# Side-chain swaps in a minibinder against a clostridial 4Fe-4S ferredoxin

How does a helical protein grip a surface built largely from asparagine, glycine and cysteine? That is the problem posed by this site on a 4Fe-4S ferredoxin from Clostridia. A few hydrophobic side chains lie among loops and short helices rich in polar groups, and any polar group that a binder covers must give up some of its contact with water.

Target sequence: MSKNWYPVINYSKCNNCGKCVENCNFGVYDKDQYPKPEVINIEGCIEGCNGCANLCPNGAIKYRDTRESGYCGPGCSCKGGCC

Starting minibinder, 94 residues: SLLEERARRILEEILERISREIDENGYSSERAMEFVRRVAREYAGLSKDELRALIRVLFDFLMINAPKAKSEKERRMAAYLANLAFDLVGILNN

Backbone model:
Amino acid sequence: MSKNWYPVINYSKCNNCGKCVENCNFGVYDKDQYPKPEVINIEGCIEGCNGCANLCPNGAIKYRDTRESGYCGPGCSCKGGCC
Amino acid sequence: SLLEERARRILEEILERISREIDENGYSSERAMEFVRRVAREYAGLSKDELRALIRVLFDFLMINAPKAKSEKERRMAAYLANLAFDLVGILNN
């Protein structure tokens, strides 16, 4: 089952420093694609963890929370930009 | 090893502190972030070897136990610990 919380990478901001891949040991990123942050296992990410985003020097990482109402309009509560 | 034994004792202390924080003050993301940053600073004086051992122990614990979290409190504790592990990574790498 898909996890409710996982990182989403903006590759136009990413400078391929590899800090996120190097330091996340939850199996979220494909270590074989180092230094590129390729997300291969969203189920490894721990709900509420902001660690890889906080490590990122370019602000390239945000998180999707799938438990929030996911459309834009009246009563929209999405985070990360759809409102 | 002695480094690992110390790291496991620190983990036990951290888990007790997180549990008390949630029980006494509830959960909010703002308060959780402040708590985690404060705890991380308390351990910033560890040697690099001690920090590596602590970080390894935290990640290993989370790998085993976070998937098993069944209650809201257990999920919140896993979030605290995960964010702490990454704050310590930041300290180790300067």

All structures and outcomes described here come from computation, not from measurement.

The starting binder meets the target with two helices. On its helix 3, Phe59 rests against target Asn25 and Phe26, Leu62 against Phe26 and Ile46, Met63 against Phe26, and Ala66 against Ile46. On its helix 4, Ala79 lies on target Gly48, Ala82 fits among Phe26, Ile46 and Cys49, and Asn83 hydrogen-bonds to the backbone of Gly48 and Asn50. Farther along, binder Phe86 covers target Asn23, Cys24, Cys49, Gly51 and Leu55, while binder Val89 meets Asn23 and Leu55.

Every swap is made in the binder. Each trial starts from the best design so far, called the incumbent, and is judged against it.

## Trial 1: Met63Trp and Ala79His

What happens when two rings arrive together, Met63Trp on helix 3 and Ala79His on helix 4?

Result: The predicted effect is strongly negative, and the starting design remains the incumbent. Before the swaps, Met63 lies against target Phe26 and Ala79 against target Gly48. Afterward, the binder cannot be placed reliably on the target, so there are no new contacts to interpret. Both swaps add bulk where the proteins already touch, which makes crowding a plausible cause, but the trial cannot assign the loss to either one.

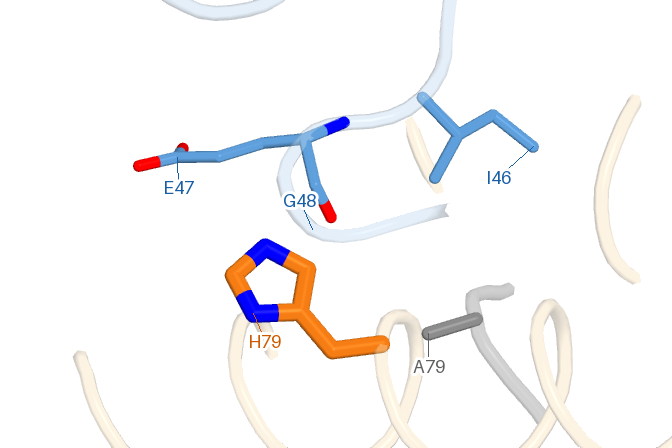
Ala79His is shown near target Ile46, Glu47 and Gly48, with the old side chain in gray, the new one in orange and the target's residues in blue. Here and below, any dashes link polar atoms that lie close in one sampled model; a bond that most other predictions lack is treated as absent in the text.

## Trial 2: Phe59Trp and Arg75Lys

How does the design respond to a larger aromatic ring, Phe59Trp, paired with a different positive side chain, Arg75Lys?

Result: The pair is inferior by the score and is dropped. On helix 3, Trp59 touches target Asn25 and Phe26 just as phenylalanine does. On helix 4, Arg75 grazes target Glu47, whereas Lys75 has no lasting partner. Binder Ala82 also loses its contact with Phe26. The larger ring may shift how the helices sit around Phe26, although the lysine could share responsibility.

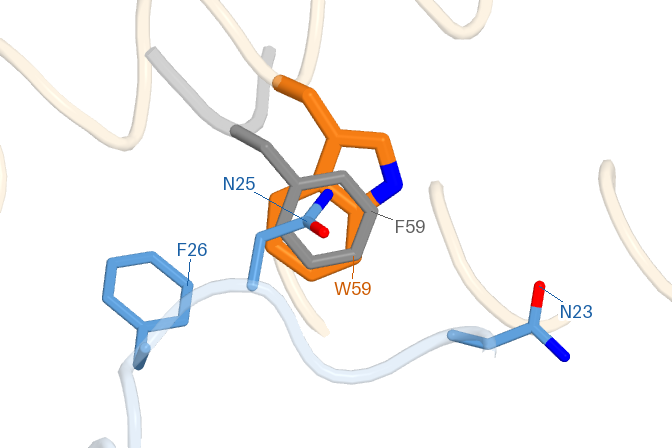
Phe59Trp appears with target Asn23, Asn25 and Phe26.

## Trial 3: Asn83Asp

What follows when Asn83Asp turns an amide on helix 4 into a carboxylate of nearly the same shape?

Result: A large predicted loss follows, so asparagine stays. Asn83 hydrogen-bonds to the backbone of target Gly48 and Asn50, while the aspartate variant has no trustworthy bound arrangement. An amide can both donate and accept hydrogen bonds, but a carboxylate can only accept them. The likely explanation is that the swap removes a needed donor and sets a negative charge beside backbone oxygens.

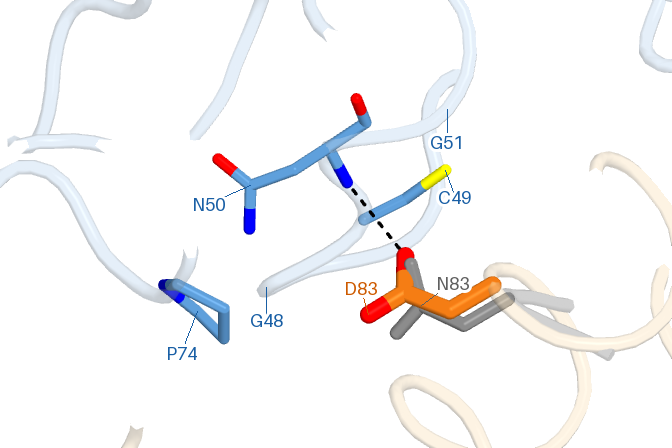
Asn83Asp is drawn with target Gly48, Cys49, Asn50 and Gly51.

## Trial 4: Ala82Glu

What does Ala82Glu do by replacing a methyl group on helix 4 with an acidic side chain?

Result: The calculation strongly disfavors it, and the incumbent stands. Ala82 nestles among target Phe26, Ile46 and Cys49. With glutamate there, no dependable complex emerges. This nonpolar recess probably offers neither room for the longer side chain nor a partner to compensate for burying its charge.

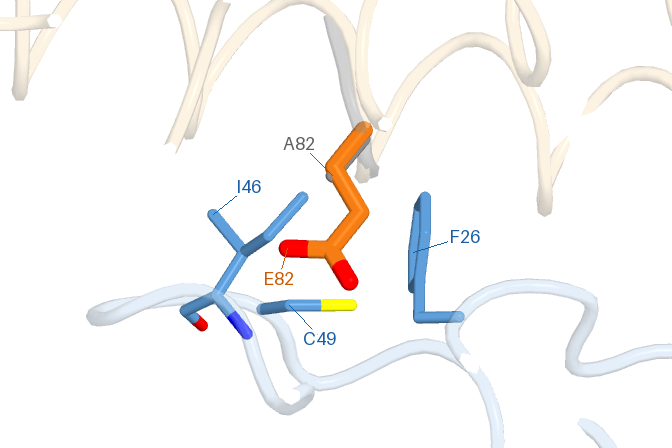
Ala82Glu is shown among target Phe26, Ile46 and Cys49, with the variant superimposed on the earlier design's pose.

## Trial 5: Phe86Lys

How does the flexible, positively charged side chain of Phe86Lys compare with a ring on helix 4?

Result: Lysine is far inferior by the score, and phenylalanine is retained. Phe86 spreads across target Asn23, Cys24, Cys49, Gly51 and Leu55, whereas the variant's position on the target is left uncertain. A flat ring is well suited to covering small residues and backbone. Lysine presumably cannot supply that broad face, and its charge is costly to remove from water.

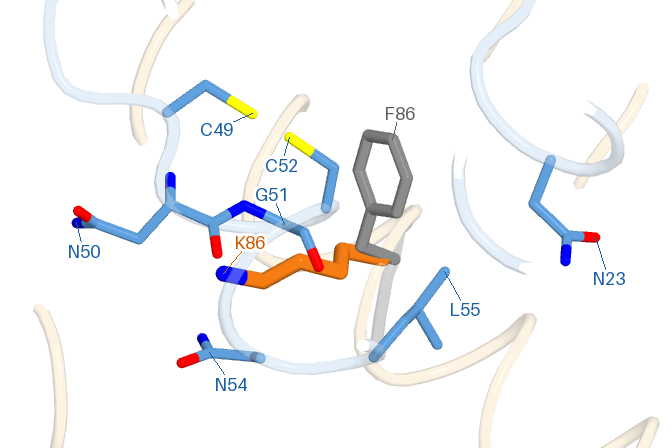
Phe86Lys, overlaid on the earlier design's pose, is shown with target residues including Asn23, Cys49, Gly51 and Leu55.

## Trial 6: Leu62Val and Met63Tyr

What comes of shrinking one helix 3 residue with Leu62Val while making its neighbor aromatic with Met63Tyr?

Result: The pair brings a predicted gain, and both swaps enter the incumbent. Val62 keeps leucine's contacts with target Phe26 and Ile46, and Tyr63 takes over methionine's contact with Phe26. Binder Ala66 slips out of close contact with Ile46.

Since the swapped positions keep their partners, the gain may lie in the quality of the fit. Tyrosine offers ring-to-ring packing with Phe26, and the shorter valine might make room for it. Neither swap is tested alone, so the credit belongs to the pair.

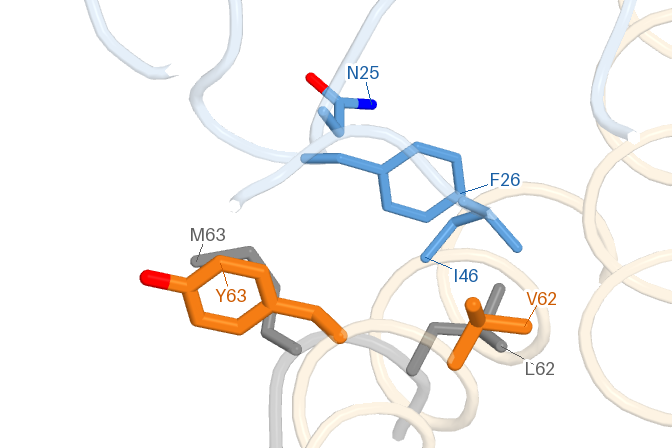
Leu62Val and Met63Tyr appear with target Asn25, Phe26 and Ile46.

## Trial 7: Ala79Pro

What is the effect of putting proline into helix 4 with Ala79Pro?

Result: The predicted effect is about neutral, and the incumbent keeps alanine. Pro79 sits on target Gly48 as Ala79 does, and a salt bridge appears between binder Arg76 and target Glu47. Proline is compact and uncharged, which may be why it fits. The new ion pair brings no net benefit, perhaps because water competes for it or because proline strains the helix.

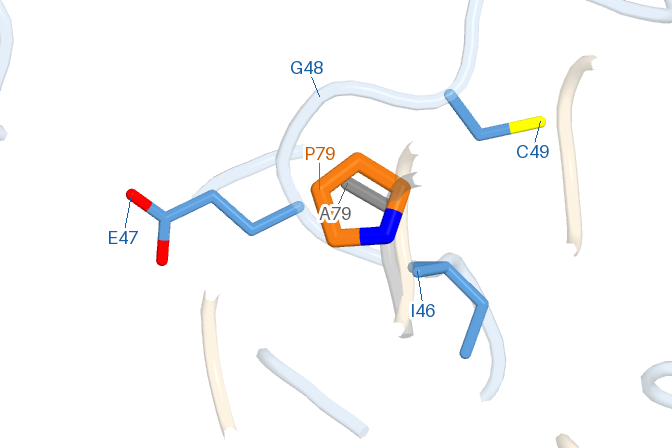
Ala79Pro is drawn beside target Ile46, Glu47, Gly48 and Cys49.

## Trial 8: Ser29Asp

How does a negative charge on helix 2, introduced by Ser29Asp, affect the design?

Result: The swap is predicted to stabilize the complex and is carried forward. Ser29 has no persistent contact with the target, while Asp29 just reaches target Arg67. Opposite charges attract without close packing, so an electrostatic benefit at the rim is a reasonable inference. The gain comes even though binder Glu72 now lies near target Glu47, which carries the same charge.

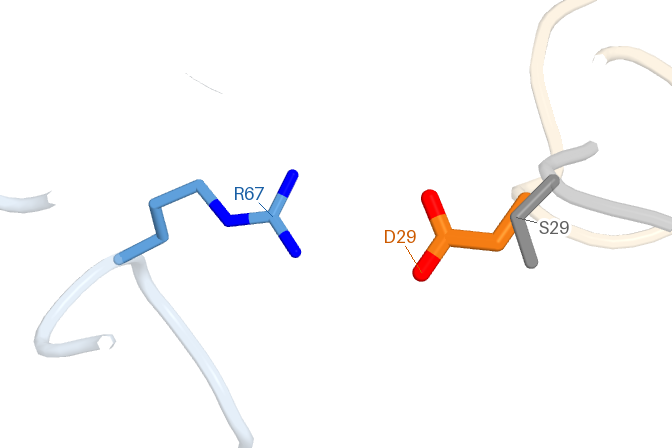
Ser29Asp is shown with target Arg67.

## Trial 9: Ala32Met

What changes when Ala32Met puts a longer nonpolar side chain on helix 2?

Result: The variant is disfavored by the calculation and set aside. Neither alanine nor methionine here holds a contact with the target. Binder Glu72 is no longer close to target Glu47, which should help if anything, so the contacts do not explain the loss.

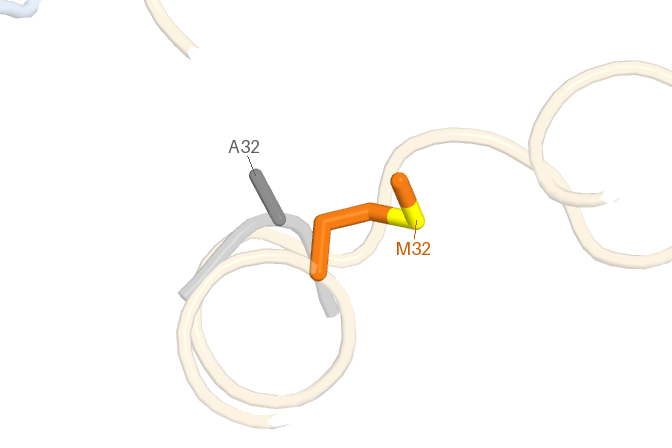
Ala32Met is shown with no target residue near enough to draw.

## Trial 10: Ala66Leu

How does the design fare with extra hydrophobic bulk on helix 3 from Ala66Leu?

Result: The predicted effect is negative, so alanine remains. In the incumbent, Ala66 only brushes target Ile46, and Leu66 turns that into real packing. Two such side chains are a natural chemical match, so the contact alone does not account for the outcome. Fitting leucine in may cost more than the added packing returns.

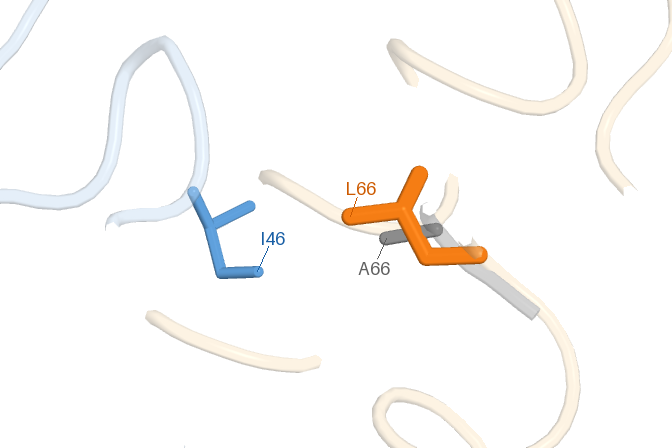
Ala66Leu appears next to target Ile46.

## Trial 11: Val89His

What happens when Val89His places a polar ring toward the end of helix 4?

Result: It is predicted to destabilize the complex and is not kept. Val89 leans on target Asn23. His89 preserves that contact and adds a hydrogen bond to the Asn23 backbone. Elsewhere, binder Asn93 gains a hydrogen bond to Asn23, binder Phe86 reaches target Cys52, and binder Ala66 closes on target Ile46.

These additions leave the loss unexplained. One possibility is that the new hydrogen bonds fail to repay those that the polar groups give up with water.

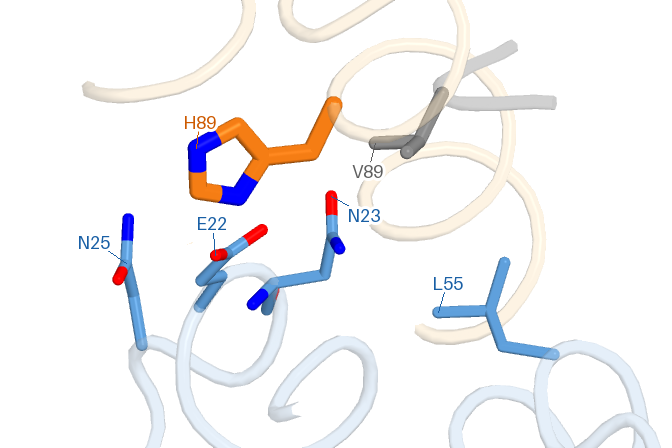
Val89His is drawn with target Glu22, Asn23, Asn25 and Leu55.

## Trial 12: Phe59Leu

How does Phe59Leu, which keeps this helix 3 position hydrophobic but makes it aliphatic, compare with the incumbent?

Result: Leucine gives a predicted loss, and Phe59 stays. Phenylalanine spans target Asn25 and Phe26, but Leu59 reaches only Phe26. The ring's length and flat face seem to matter for covering Asn25.

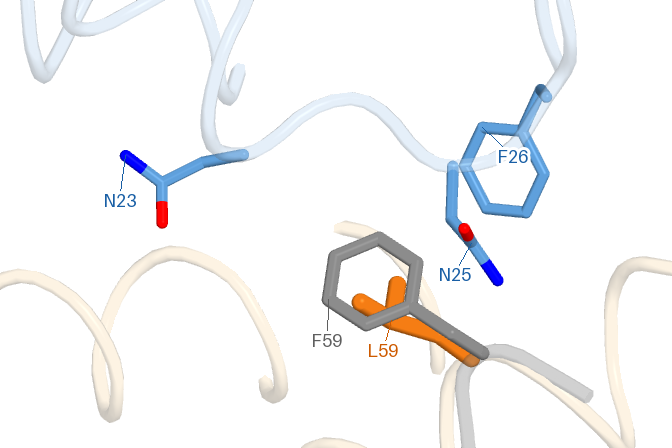
Phe59Leu is shown beside target Asn23, Asn25 and Phe26.

## Trial 13: Asp87Glu

What does Asp87Glu do by lengthening an acidic side chain on helix 4 by one methylene group?

Result: This variant is superior by the score and becomes the incumbent. Asp87 has no regular partner on the target, whereas Glu87 lightly touches target Asn54. The extra reach may allow a weak polar interaction. Glutamate also generally suits helices better than aspartate does, so part of the benefit could come from steadying the helix that carries Asn83 and Phe86.

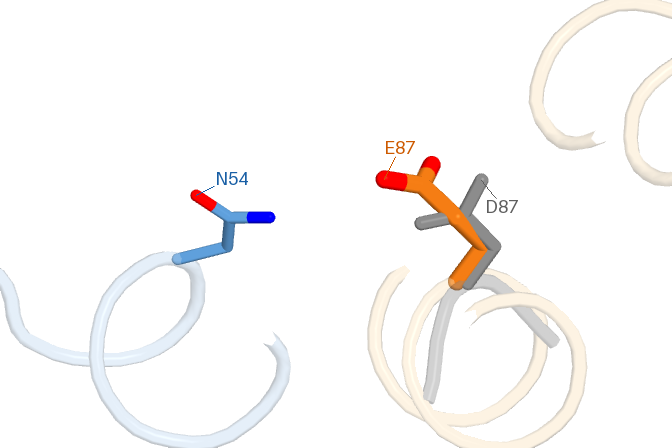
Asp87Glu appears with target Asn54.

## Trial 14: Val62Ile and Tyr63Trp

What follows when Val62Ile and Tyr63Trp enlarge two neighbors on helix 3?

Result: The pair is strongly disfavored by the calculation, leaving Val62 and Tyr63 in place. Ile62 still meets target Phe26 and Ile46, and Trp63 still meets Phe26, so the partners give no clear reason for the drop. Too much volume around Phe26 is one reading. Tryptophan at 63 also figures in the large loss of trial 1, but each time it comes with another swap.

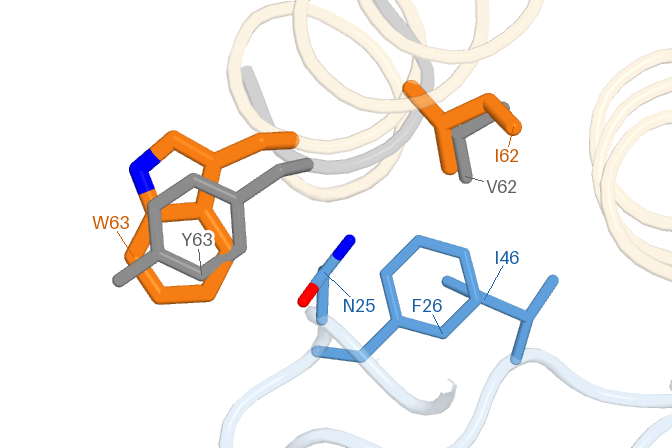
Val62Ile and Tyr63Trp are drawn with target Asn25, Phe26 and Ile46.

## Trial 15: Tyr63Phe and Ala78Ile

How does the design respond when Tyr63Phe removes a hydroxyl from helix 3 and Ala78Ile adds a branched side chain to helix 4?

Result: The predicted loss is large, and neither swap is adopted. Tyr63 rests against target Phe26, while Phe63 only skims Asn25 and Phe26. Position 78 makes marginal contact with target Ile46 as either alanine or isoleucine. The hydroxyl may help seat the ring, or isoleucine may disturb the binder's own packing and displace it. This trial cannot separate the two.

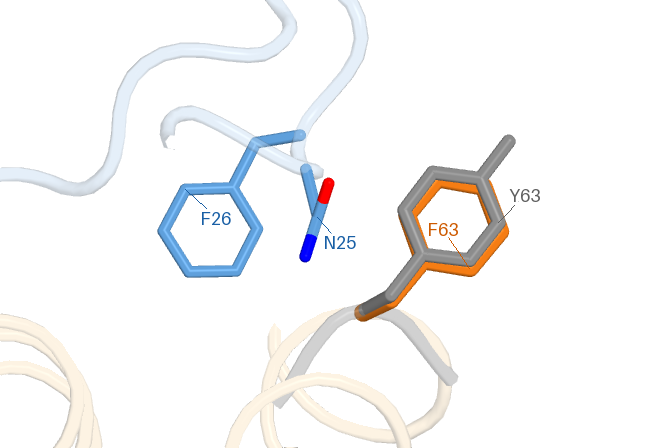
Tyr63Phe is shown near target Asn25 and Phe26.

## Trial 16: Ala79Glu

What is the effect of adding a carboxylate to helix 4 with Ala79Glu?

Result: The swap is predicted to destabilize the complex greatly, so the incumbent holds. Ala79 lies against target Gly48, but the glutamate variant finds no convincing placement. Glycine lets a partner come very close to the backbone, and target Glu47 is next door, so crowding and charge repulsion are both plausible. That reading also fits the tolerance of compact, neutral proline and the loss with the histidine-containing pair.

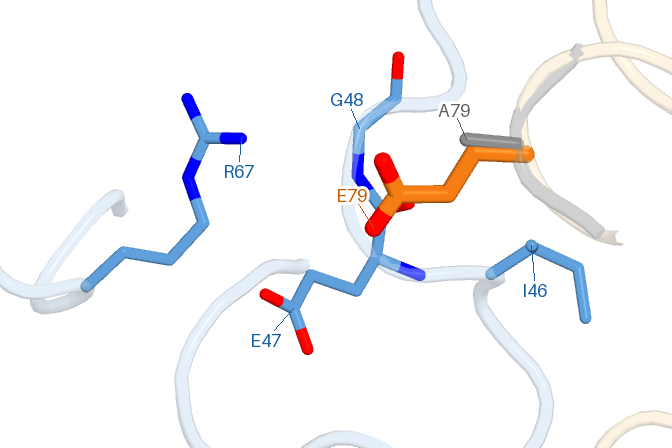
Ala79Glu appears with target Ile46, Glu47, Gly48 and Arg67.

## Trial 17: Phe59Tyr

What changes when Phe59Tyr adds a hydroxyl to this ring on helix 3?

Result: Tyrosine is far inferior by the score, and phenylalanine is kept. Tyr59 retains the contacts with target Asn25 and Phe26 and adds a hydrogen bond to the backbone of target Asn23. However, binder Tyr63 loses its packing against Phe26. Satisfying the new hydroxyl may pull helix 3 out of position, trading a valuable aromatic contact for a less useful polar one.

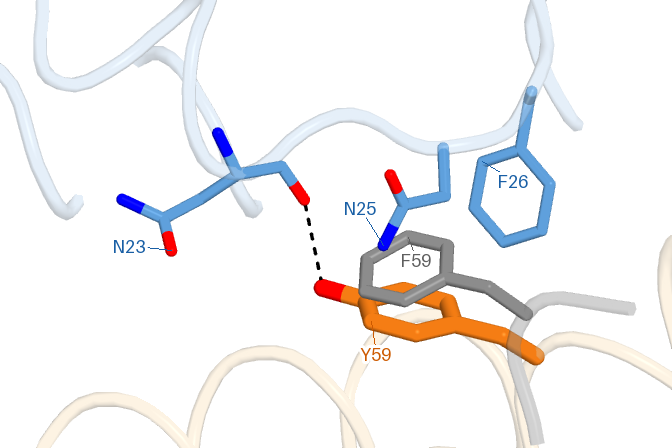
Phe59Tyr is drawn with target Asn23, Asn25 and Phe26.

## The final design

The best design is the incumbent from trial 13, which carries Ser29Asp, Leu62Val, Met63Tyr and Asp87Glu. It is far superior to the start by the score, and its interface is modelled with confidence.

Final sequence: SLLEERARRILEEILERISREIDENGYSDERAMEFVRRVAREYAGLSKDELRALIRVLFDFVYINAPKAKSEKERRMAAYLANLAFELVGILNN

In this model, binder Asp29 forms a salt bridge with target Arg67, and binder Asn83 lies against target Cys49 while keeping its backbone hydrogen bonds. Glu87 is not among the main interface residues, despite its predicted benefit.

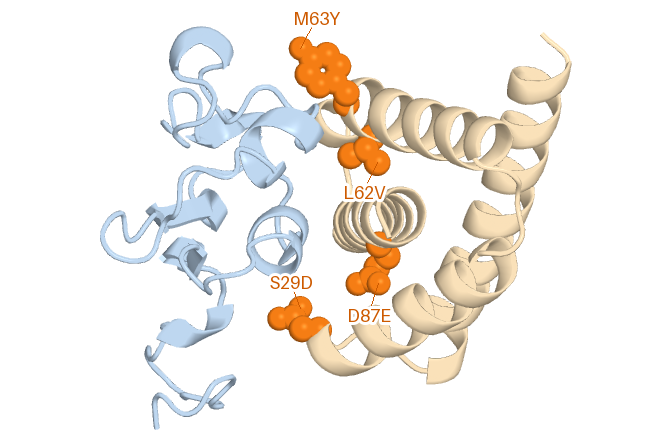
The whole final complex is shown with the target in pale blue, the binder in pale orange and the side chains that differ from the start as orange spheres.

## What this target wants from a binder

On binder helix 4, the predictions favor a close fit to the target's backbone and small residues. That means a compact, uncharged residue at 79 over target Gly48, alanine at 82 in the nonpolar recess, and asparagine at 83 to bond with the backbone. Phenylalanine at 86 supplies broad coverage, and valine is preferred to histidine at 89.

On helix 3, they favor a closely sized hydrophobic cluster around target Phe26. Phenylalanine is preferred at 59 over leucine or tyrosine, and valine at 62 with tyrosine at 63 is the best pairing tried. At the rim, they favor aspartate at 29 facing target Arg67 and glutamate at 87 near target Asn54.

The predictions argue against bringing charge into the center, whether as an acid at 79, 82 or 83 or as lysine at 86. They also discourage the added bulk tried at 32 and 66 and, less certainly because it is only tested in pairs, tryptophan at 59 or 63. An extra hydrogen bond or packing contact is not enough to make a swap favorable: the favored designs preserve the snug, uncharged center and keep their acidic swaps at its edge.